# A nanobody against the acetyltransferase YdaF

The nanobody covers a surface of YdaF, a putative bacterial ribosomal N-acetyltransferase, made up of an N-terminal strand, a neighboring helix and a partly helical stretch near the C-terminus. Nothing here is measured in a laboratory: all structures and binding outcomes are computed.

Target: MEIDTDIRLNSKRCSLRYIEESDIPYIFSASRYEGFTDGMLWSPPESEMQLVEPFKNNVKAWREGKGYCFTIETIEKADFLGRITIRKTDALGVWDIGFWIHPEHQGNGYMSEAVQLIIEFGFTQLKANAIQACYALWNKASQSVLRNNGFEFVKYLPEGFLKNGKWVEENLVELIAKKWLENTEQVQAMDAKRPHQWCKC

Starting nanobody: EVQLVESGGGLVQAGGSLRLSCAASGSIPRFMGRGWYRQAPGKQRVVVASILRLSATLYSNSVKGRFTISRDNAKNTVYLQMNSLKPEDTAVYYCWLEDVDGEEYWGQGTQVTVSS

Residues are numbered sequentially along each chain, without an antibody numbering scheme. At the start, the binder's CDR2 runs beside target R8 to N10 and reaches E120, W180 and L181. CDR1 meets target T124 and E185, and CDR3 reaches K127. Each variant is made from, and compared with, the best design so far, called the working design.

## CDR2 along the strand and helix

What does T57L, in CDR2, do to the starting design? Computed binding goes up, and the substitution is carried forward. Leucine keeps threonine's backbone hydrogen bond with target N10, but the nanobody settles differently. Binder R53 gains a hydrogen bond to target Q188, A56 rests against E120 and R71 forms a salt bridge with D191, while binder V100 leaves target L181. The benefit may come from this repositioning, since leucine adds no contact of its own.

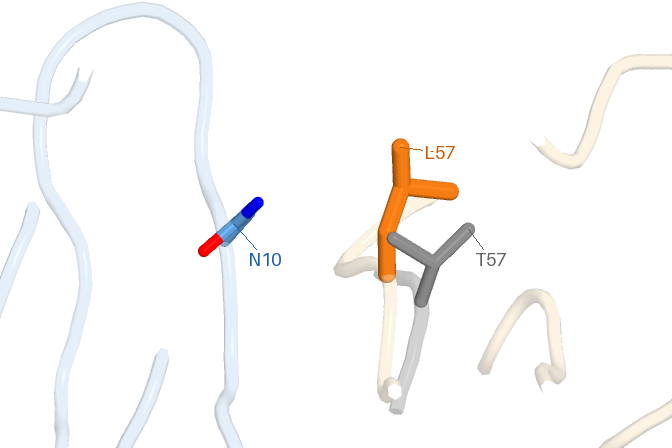
T57L beside target N10, with the old side chain in gray, the new one in orange and target residues in blue. Each close-up shows one of several predicted models, with close polar atoms joined by dashes; the description keeps to bonds found in a majority of the models.

Next door in CDR2, how does L58I fare? It ranks far lower. Leucine lies against target L9 and Q125, whereas isoleucine reaches only Q125, and binder N61 loses its backbone hydrogen bond with target D6. Moving the branch closer to the backbone probably spoils a close fit along the strand.

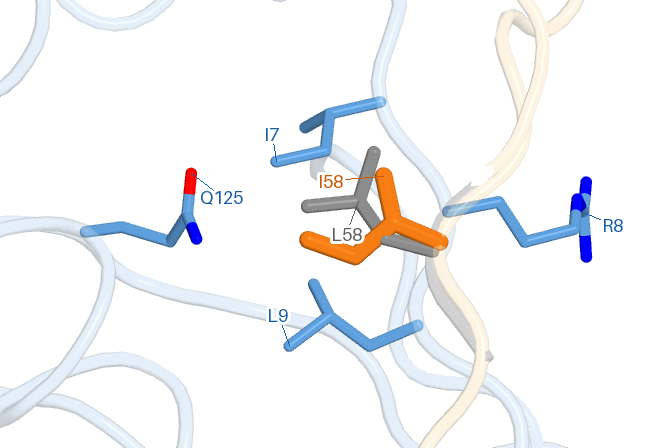
L58I with target I7, R8, L9 and Q125.

What follows from L52W, a larger side chain in CDR2? The modelled interaction gets much weaker. Tryptophan keeps leucine's contact with target E120 and adds T124 and Q125. However, binder N61 loses hydrogen bonds to target D6 and R8, and F31 loses its bond to Q188. The bulky ring seems to gain local contact at the expense of the fit elsewhere.

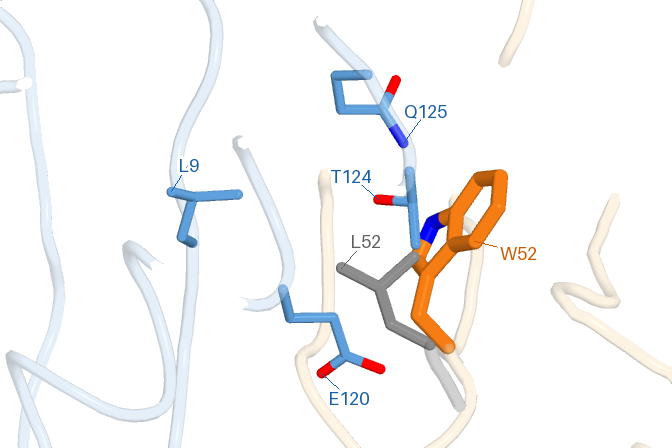
L52W with target L9, E120, T124 and Q125.

## CDR1 and the middle of CDR2

How does the design respond to F31S in CDR1? Computed binding stays about level, and F31 is retained. Phenylalanine touches target Q188 and hydrogen-bonds to it through the backbone, while serine makes no lasting contact. Gains elsewhere may compensate, including a bond from the backbone of binder S55 to target E120.

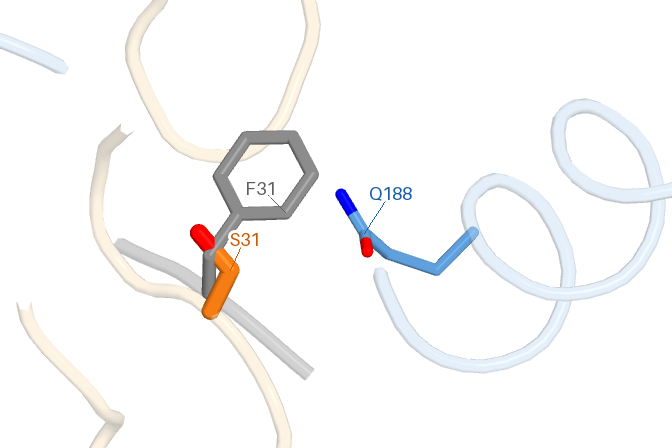
F31S near target Q188.

What happens with L57N, a polar residue in CDR2? Computed binding falls sharply. Leucine's backbone pairs with target N10, but the asparagine variant cannot be placed reliably, so its contacts are unknown. Leucine, threonine and asparagine rank in order of hydrophobicity here, which suggests a preference for a nonpolar side chain.

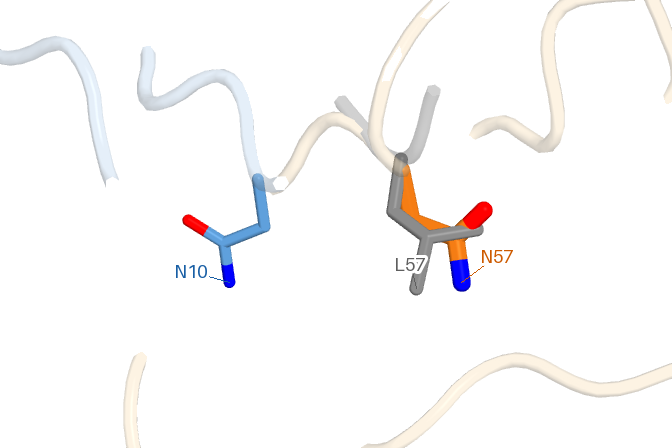
L57N near target N10, with the variant laid onto the earlier design's pose.

And L58P, one position along? This variant ranks far lower, and no dependable binding arrangement emerges to replace leucine's contacts with target L9 and Q125. Proline lacks a backbone NH and restricts the chain's shape, so it plausibly distorts the stretch where binder L57 and Y59 pair with the target's strand.

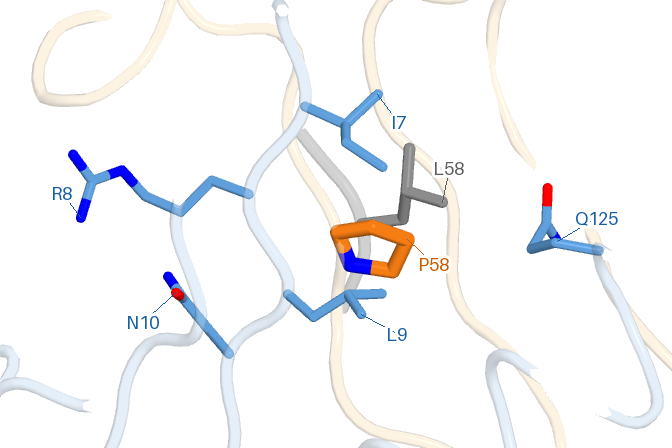
L58P near target I7 to N10 and Q125, with the variant laid onto the earlier design's pose.

What is the effect of A56F, also in CDR2? The modelled interaction becomes far weaker. Alanine sits against target E120 and hydrogen-bonds to it through the backbone. With phenylalanine the placement of the nanobody is uncertain, but a likely explanation is that a ring cannot fit where a methyl group does.

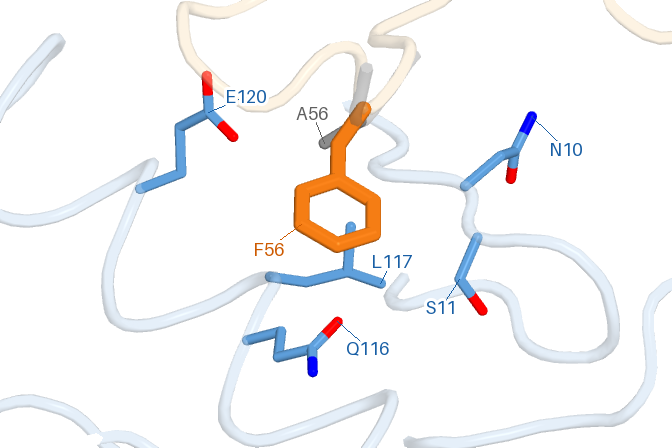
A56F with target N10, S11, Q116, L117 and E120.

## Facing the C-terminal stretch

Does R30K in CDR1 make a difference? The ranking hardly moves, so arginine stays. Lysine preserves the salt bridge with target E185, though it lies less closely against that residue and binder R53 loses its own bridge to E185. Either long, positive side chain appears to serve in this arrangement.

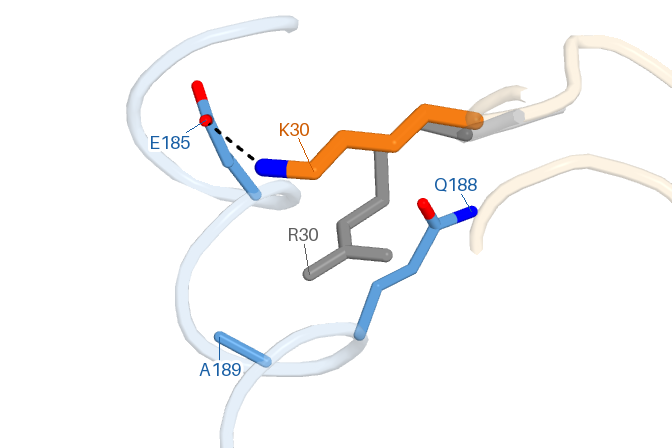
R30K with target E185, Q188 and A189.

How does R53F, at the tip of CDR2, compare? The modelled interaction gets stronger, and the working design becomes T57L + R53F. Arginine's salt bridge with target E185 and its side-chain hydrogen bonds to L181, T184 and Q188 disappear. Phenylalanine lies against target W180, L181, T184 and Q186, keeping the backbone bond to E120 and adding one to Q186.

As the nanobody readjusts, binder F31 bonds to target Q186 instead of Q188, and R30 trades E185 for the backbone of L181. A nonpolar ring probably suits the W180 and L181 patch better than a charge that is costly to strip of water.

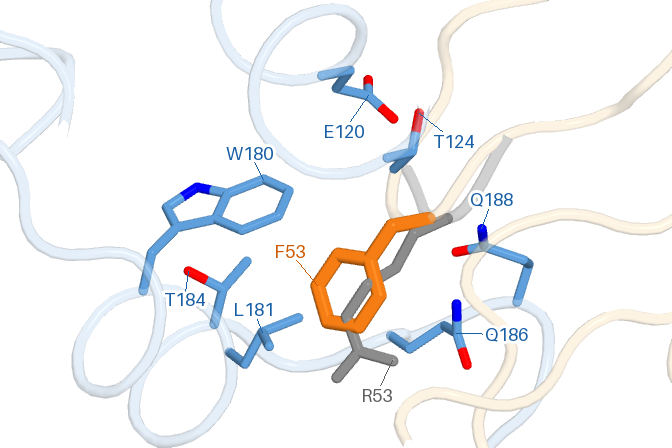
R53F with target E120, W180, L181, T184, Q186 and Q188.

What about F53V at the same position? Computed binding is essentially unchanged, and phenylalanine remains. Valine keeps only the contact with target W180 and the backbone bond to E120. Binder F31 also lets go of target Q186, while R30 picks up T184, E185 and Q188. A smaller nonpolar residue seems sufficient, perhaps because R30 compensates.

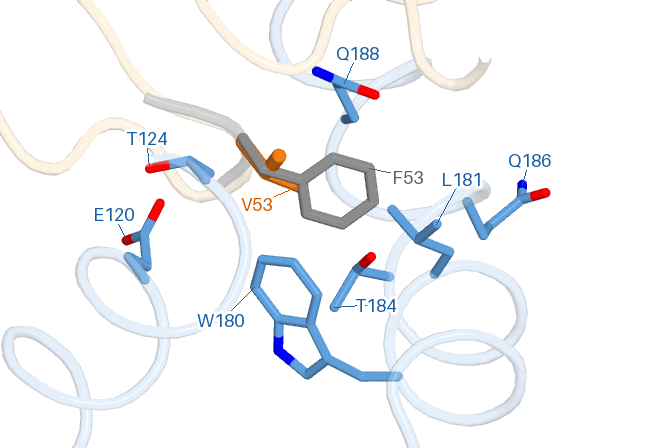
F53V with target E120, W180, L181, T184 and Q186.

## Around the helix carrying target E120

How does A56Y, a ring with a hydroxyl, fare in CDR2? It ranks far below the working design. The variant has no trustworthy placement, so nothing can be said about what replaces alanine's close approach to target E120. Tyrosine and phenylalanine behave alike here, which points to bulk as the problem.

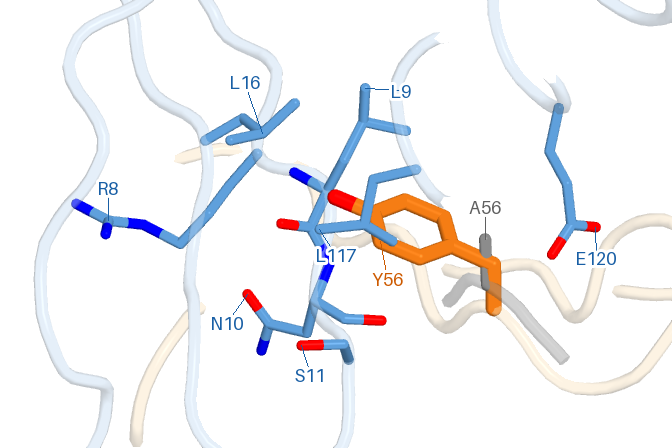
A56Y near target R8 to S11, L16, L117 and E120, with the variant laid onto the earlier design's pose.

What does E98A do in CDR3? Computed binding drops steeply. Glutamate forms a salt bridge with target K127, and alanine holds no contact in its place. The nanobody moves, and binder F31 and F53 lose their backbone bonds to target Q186. F53V gives up those bonds at no apparent cost, so the missing charge pair is the likelier cause.

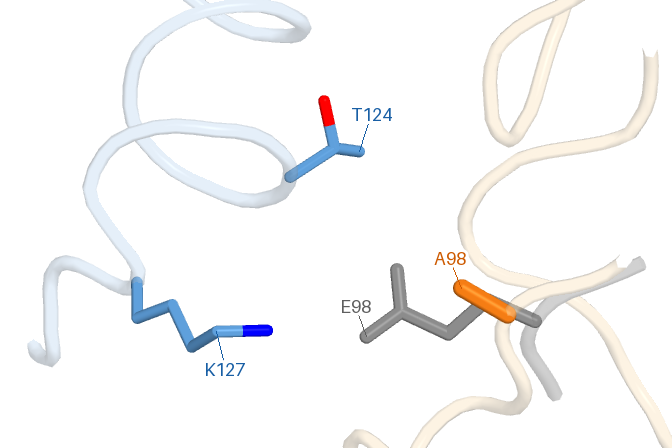
E98A with target T124 and K127.

## CDR1 and the tip of CDR2

What comes of F31Y, which adds a hydroxyl in CDR1? The modelled interaction weakens greatly. Phenylalanine's contact and backbone bond with target Q186 give way to a tyrosine contact with Q188. Serine is tolerated here in the earlier working design, so the ring itself may be dispensable. The longer tyrosine may be hard to accommodate, though the contacts do not explain so large a drop.

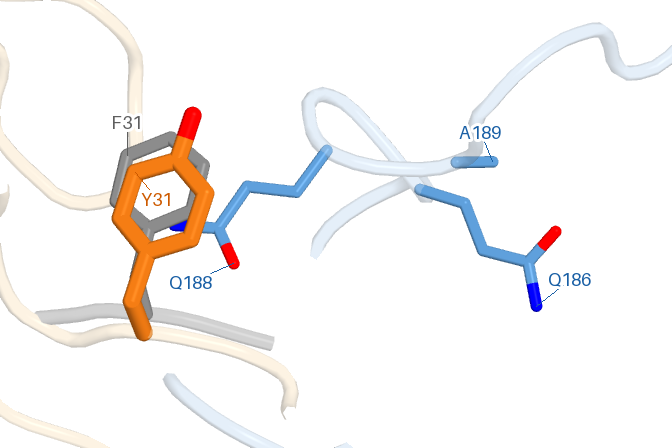
F31Y with target Q186, Q188 and A189.

Where does M32L, also in CDR1, rank? It comes out about even and is not carried forward. Leucine touches target T124, as methionine does, and also reaches K127, while binder N73 loses contact with target Q188. Two nonpolar residues of similar size appear to fill this space equally well.

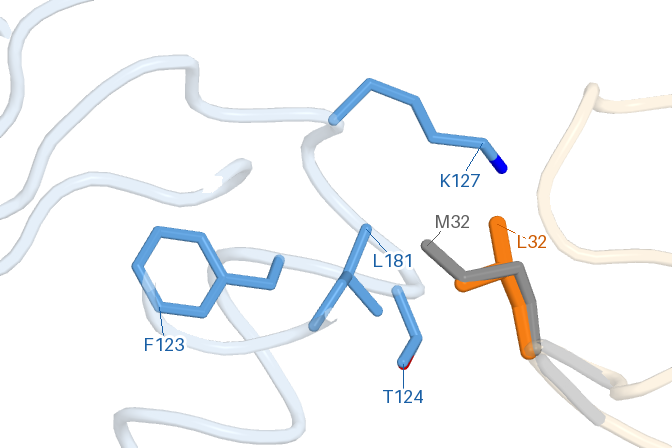
M32L with target F123, T124, K127 and L181.

Back in CDR2, what does F53N do? Computed binding goes down a long way. Asparagine still touches target W180 and T184, and hydrogen-bonds to T184, but loses phenylalanine's contacts with L181 and Q186 and the backbone bond to E120. Arginine, phenylalanine and valine all keep that E120 bond. Its loss, together with a short polar group beside W180, probably accounts for the result.

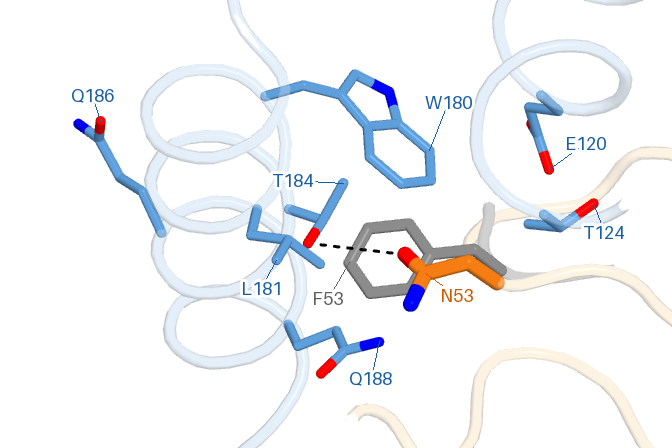
F53N with target E120, W180, L181, T184 and Q186.

Does I28T in CDR1 matter? It ranks lower than the working design. Neither isoleucine nor threonine stays in touch with the target, and the only change noted is that binder M32 now meets target L181. The contacts do not explain the decline, although an effect on the loop's shape is possible.

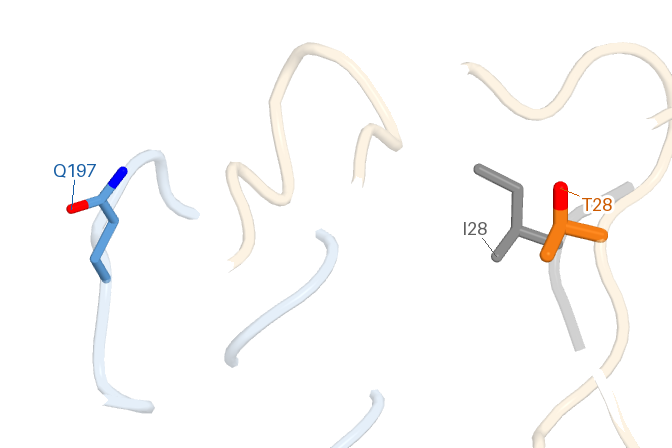
I28T shown with target Q197.

How does R30Y, further along CDR1, perform? The modelled interaction is much weaker. Arginine's hydrogen bond to the backbone of target L181 disappears, and tyrosine lies against E185, Q188 and A189. The nanobody shifts, with binder F31 moving from target Q186 to Q188. Given the earlier tolerance of lysine, this position seems to prefer a flexible, positive side chain to a rigid ring.

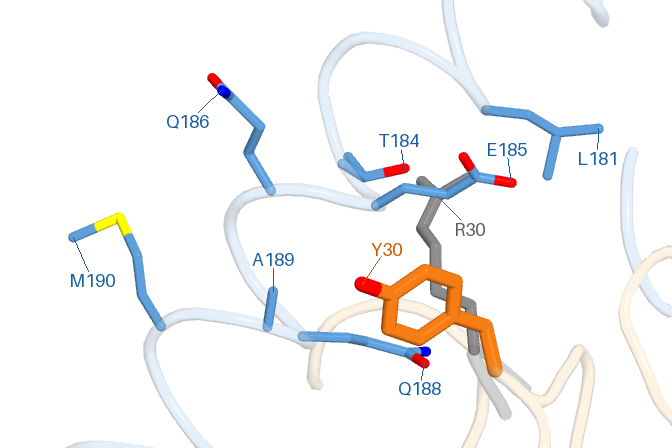
R30Y with target L181, E185, Q186, Q188 and A189.

What results from L54F in CDR2? Computed binding goes down markedly. Phenylalanine keeps leucine's contacts with target Q116, E120 and T184, including the backbone bond to E120, and adds V187. Binder F31 and F53 lose their bonds to target Q186, but F53V shows that this need not be costly. The ring may crowd the site, although the contacts leave the cause unclear.

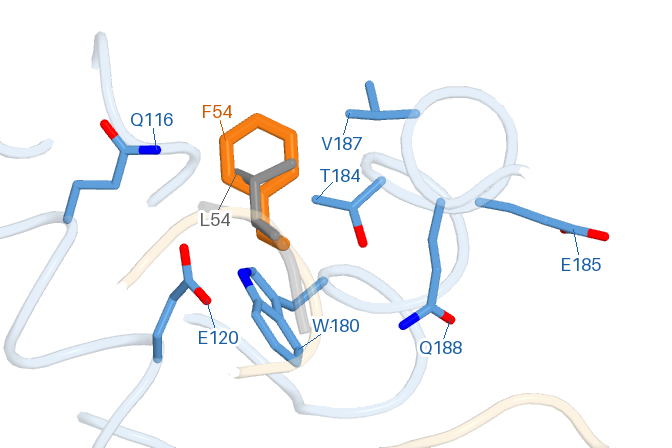
L54F with target Q116, E120, W180, T184 and V187.

## The whole interface

The best design is T57L + R53F. It ranks far higher than the starting nanobody, and its interface is predicted with confidence.

Final nanobody: EVQLVESGGGLVQAGGSLRLSCAASGSIPRFMGRGWYRQAPGKQRVVVASILFLSALLYSNSVKGRFTISRDNAKNTVYLQMNSLKPEDTAVYYCWLEDVDGEEYWGQGTQVTVSS

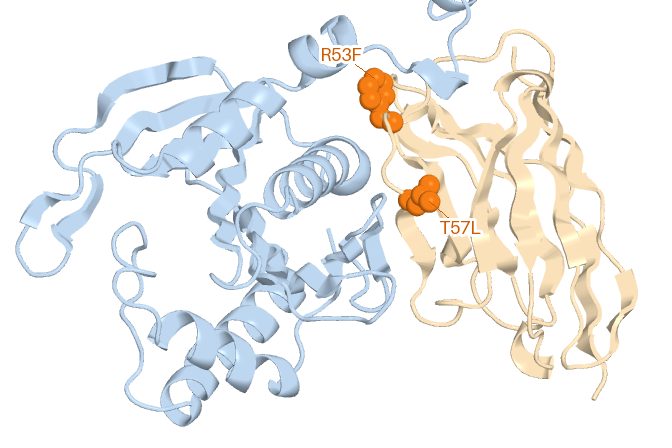
The final complex, with the target in pale blue, the binder in pale orange and the side chains that differ from the start as orange spheres.

The predictions favor a binder whose CDR2 backbone does much of the work. Binder L57 and Y59 pair with target N10 and R8, framework N61 extends the pairing to D6, and the backbone of binder residues 53 to 56 hydrogen-bonds to target E120.

Around that backbone, the preferred binder side chains are leucine at 52, 54, 57 and 58, a small alanine at 56, and nonpolar phenylalanine or valine at 53 against target W180. Binder 98 is best kept acidic to meet target K127, and 30 long and positive. Methionine or leucine serves at binder 32, beside target T124, while F31 and I28 are reasonable to leave alone.

The predictions argue against aromatic rings at binder 30, 52, 54 and 56, tyrosine at 31, asparagine at 53 or 57, and isoleucine or proline at 58. On this surface, a bulkier residue that touches more of the target often gives weaker computed binding.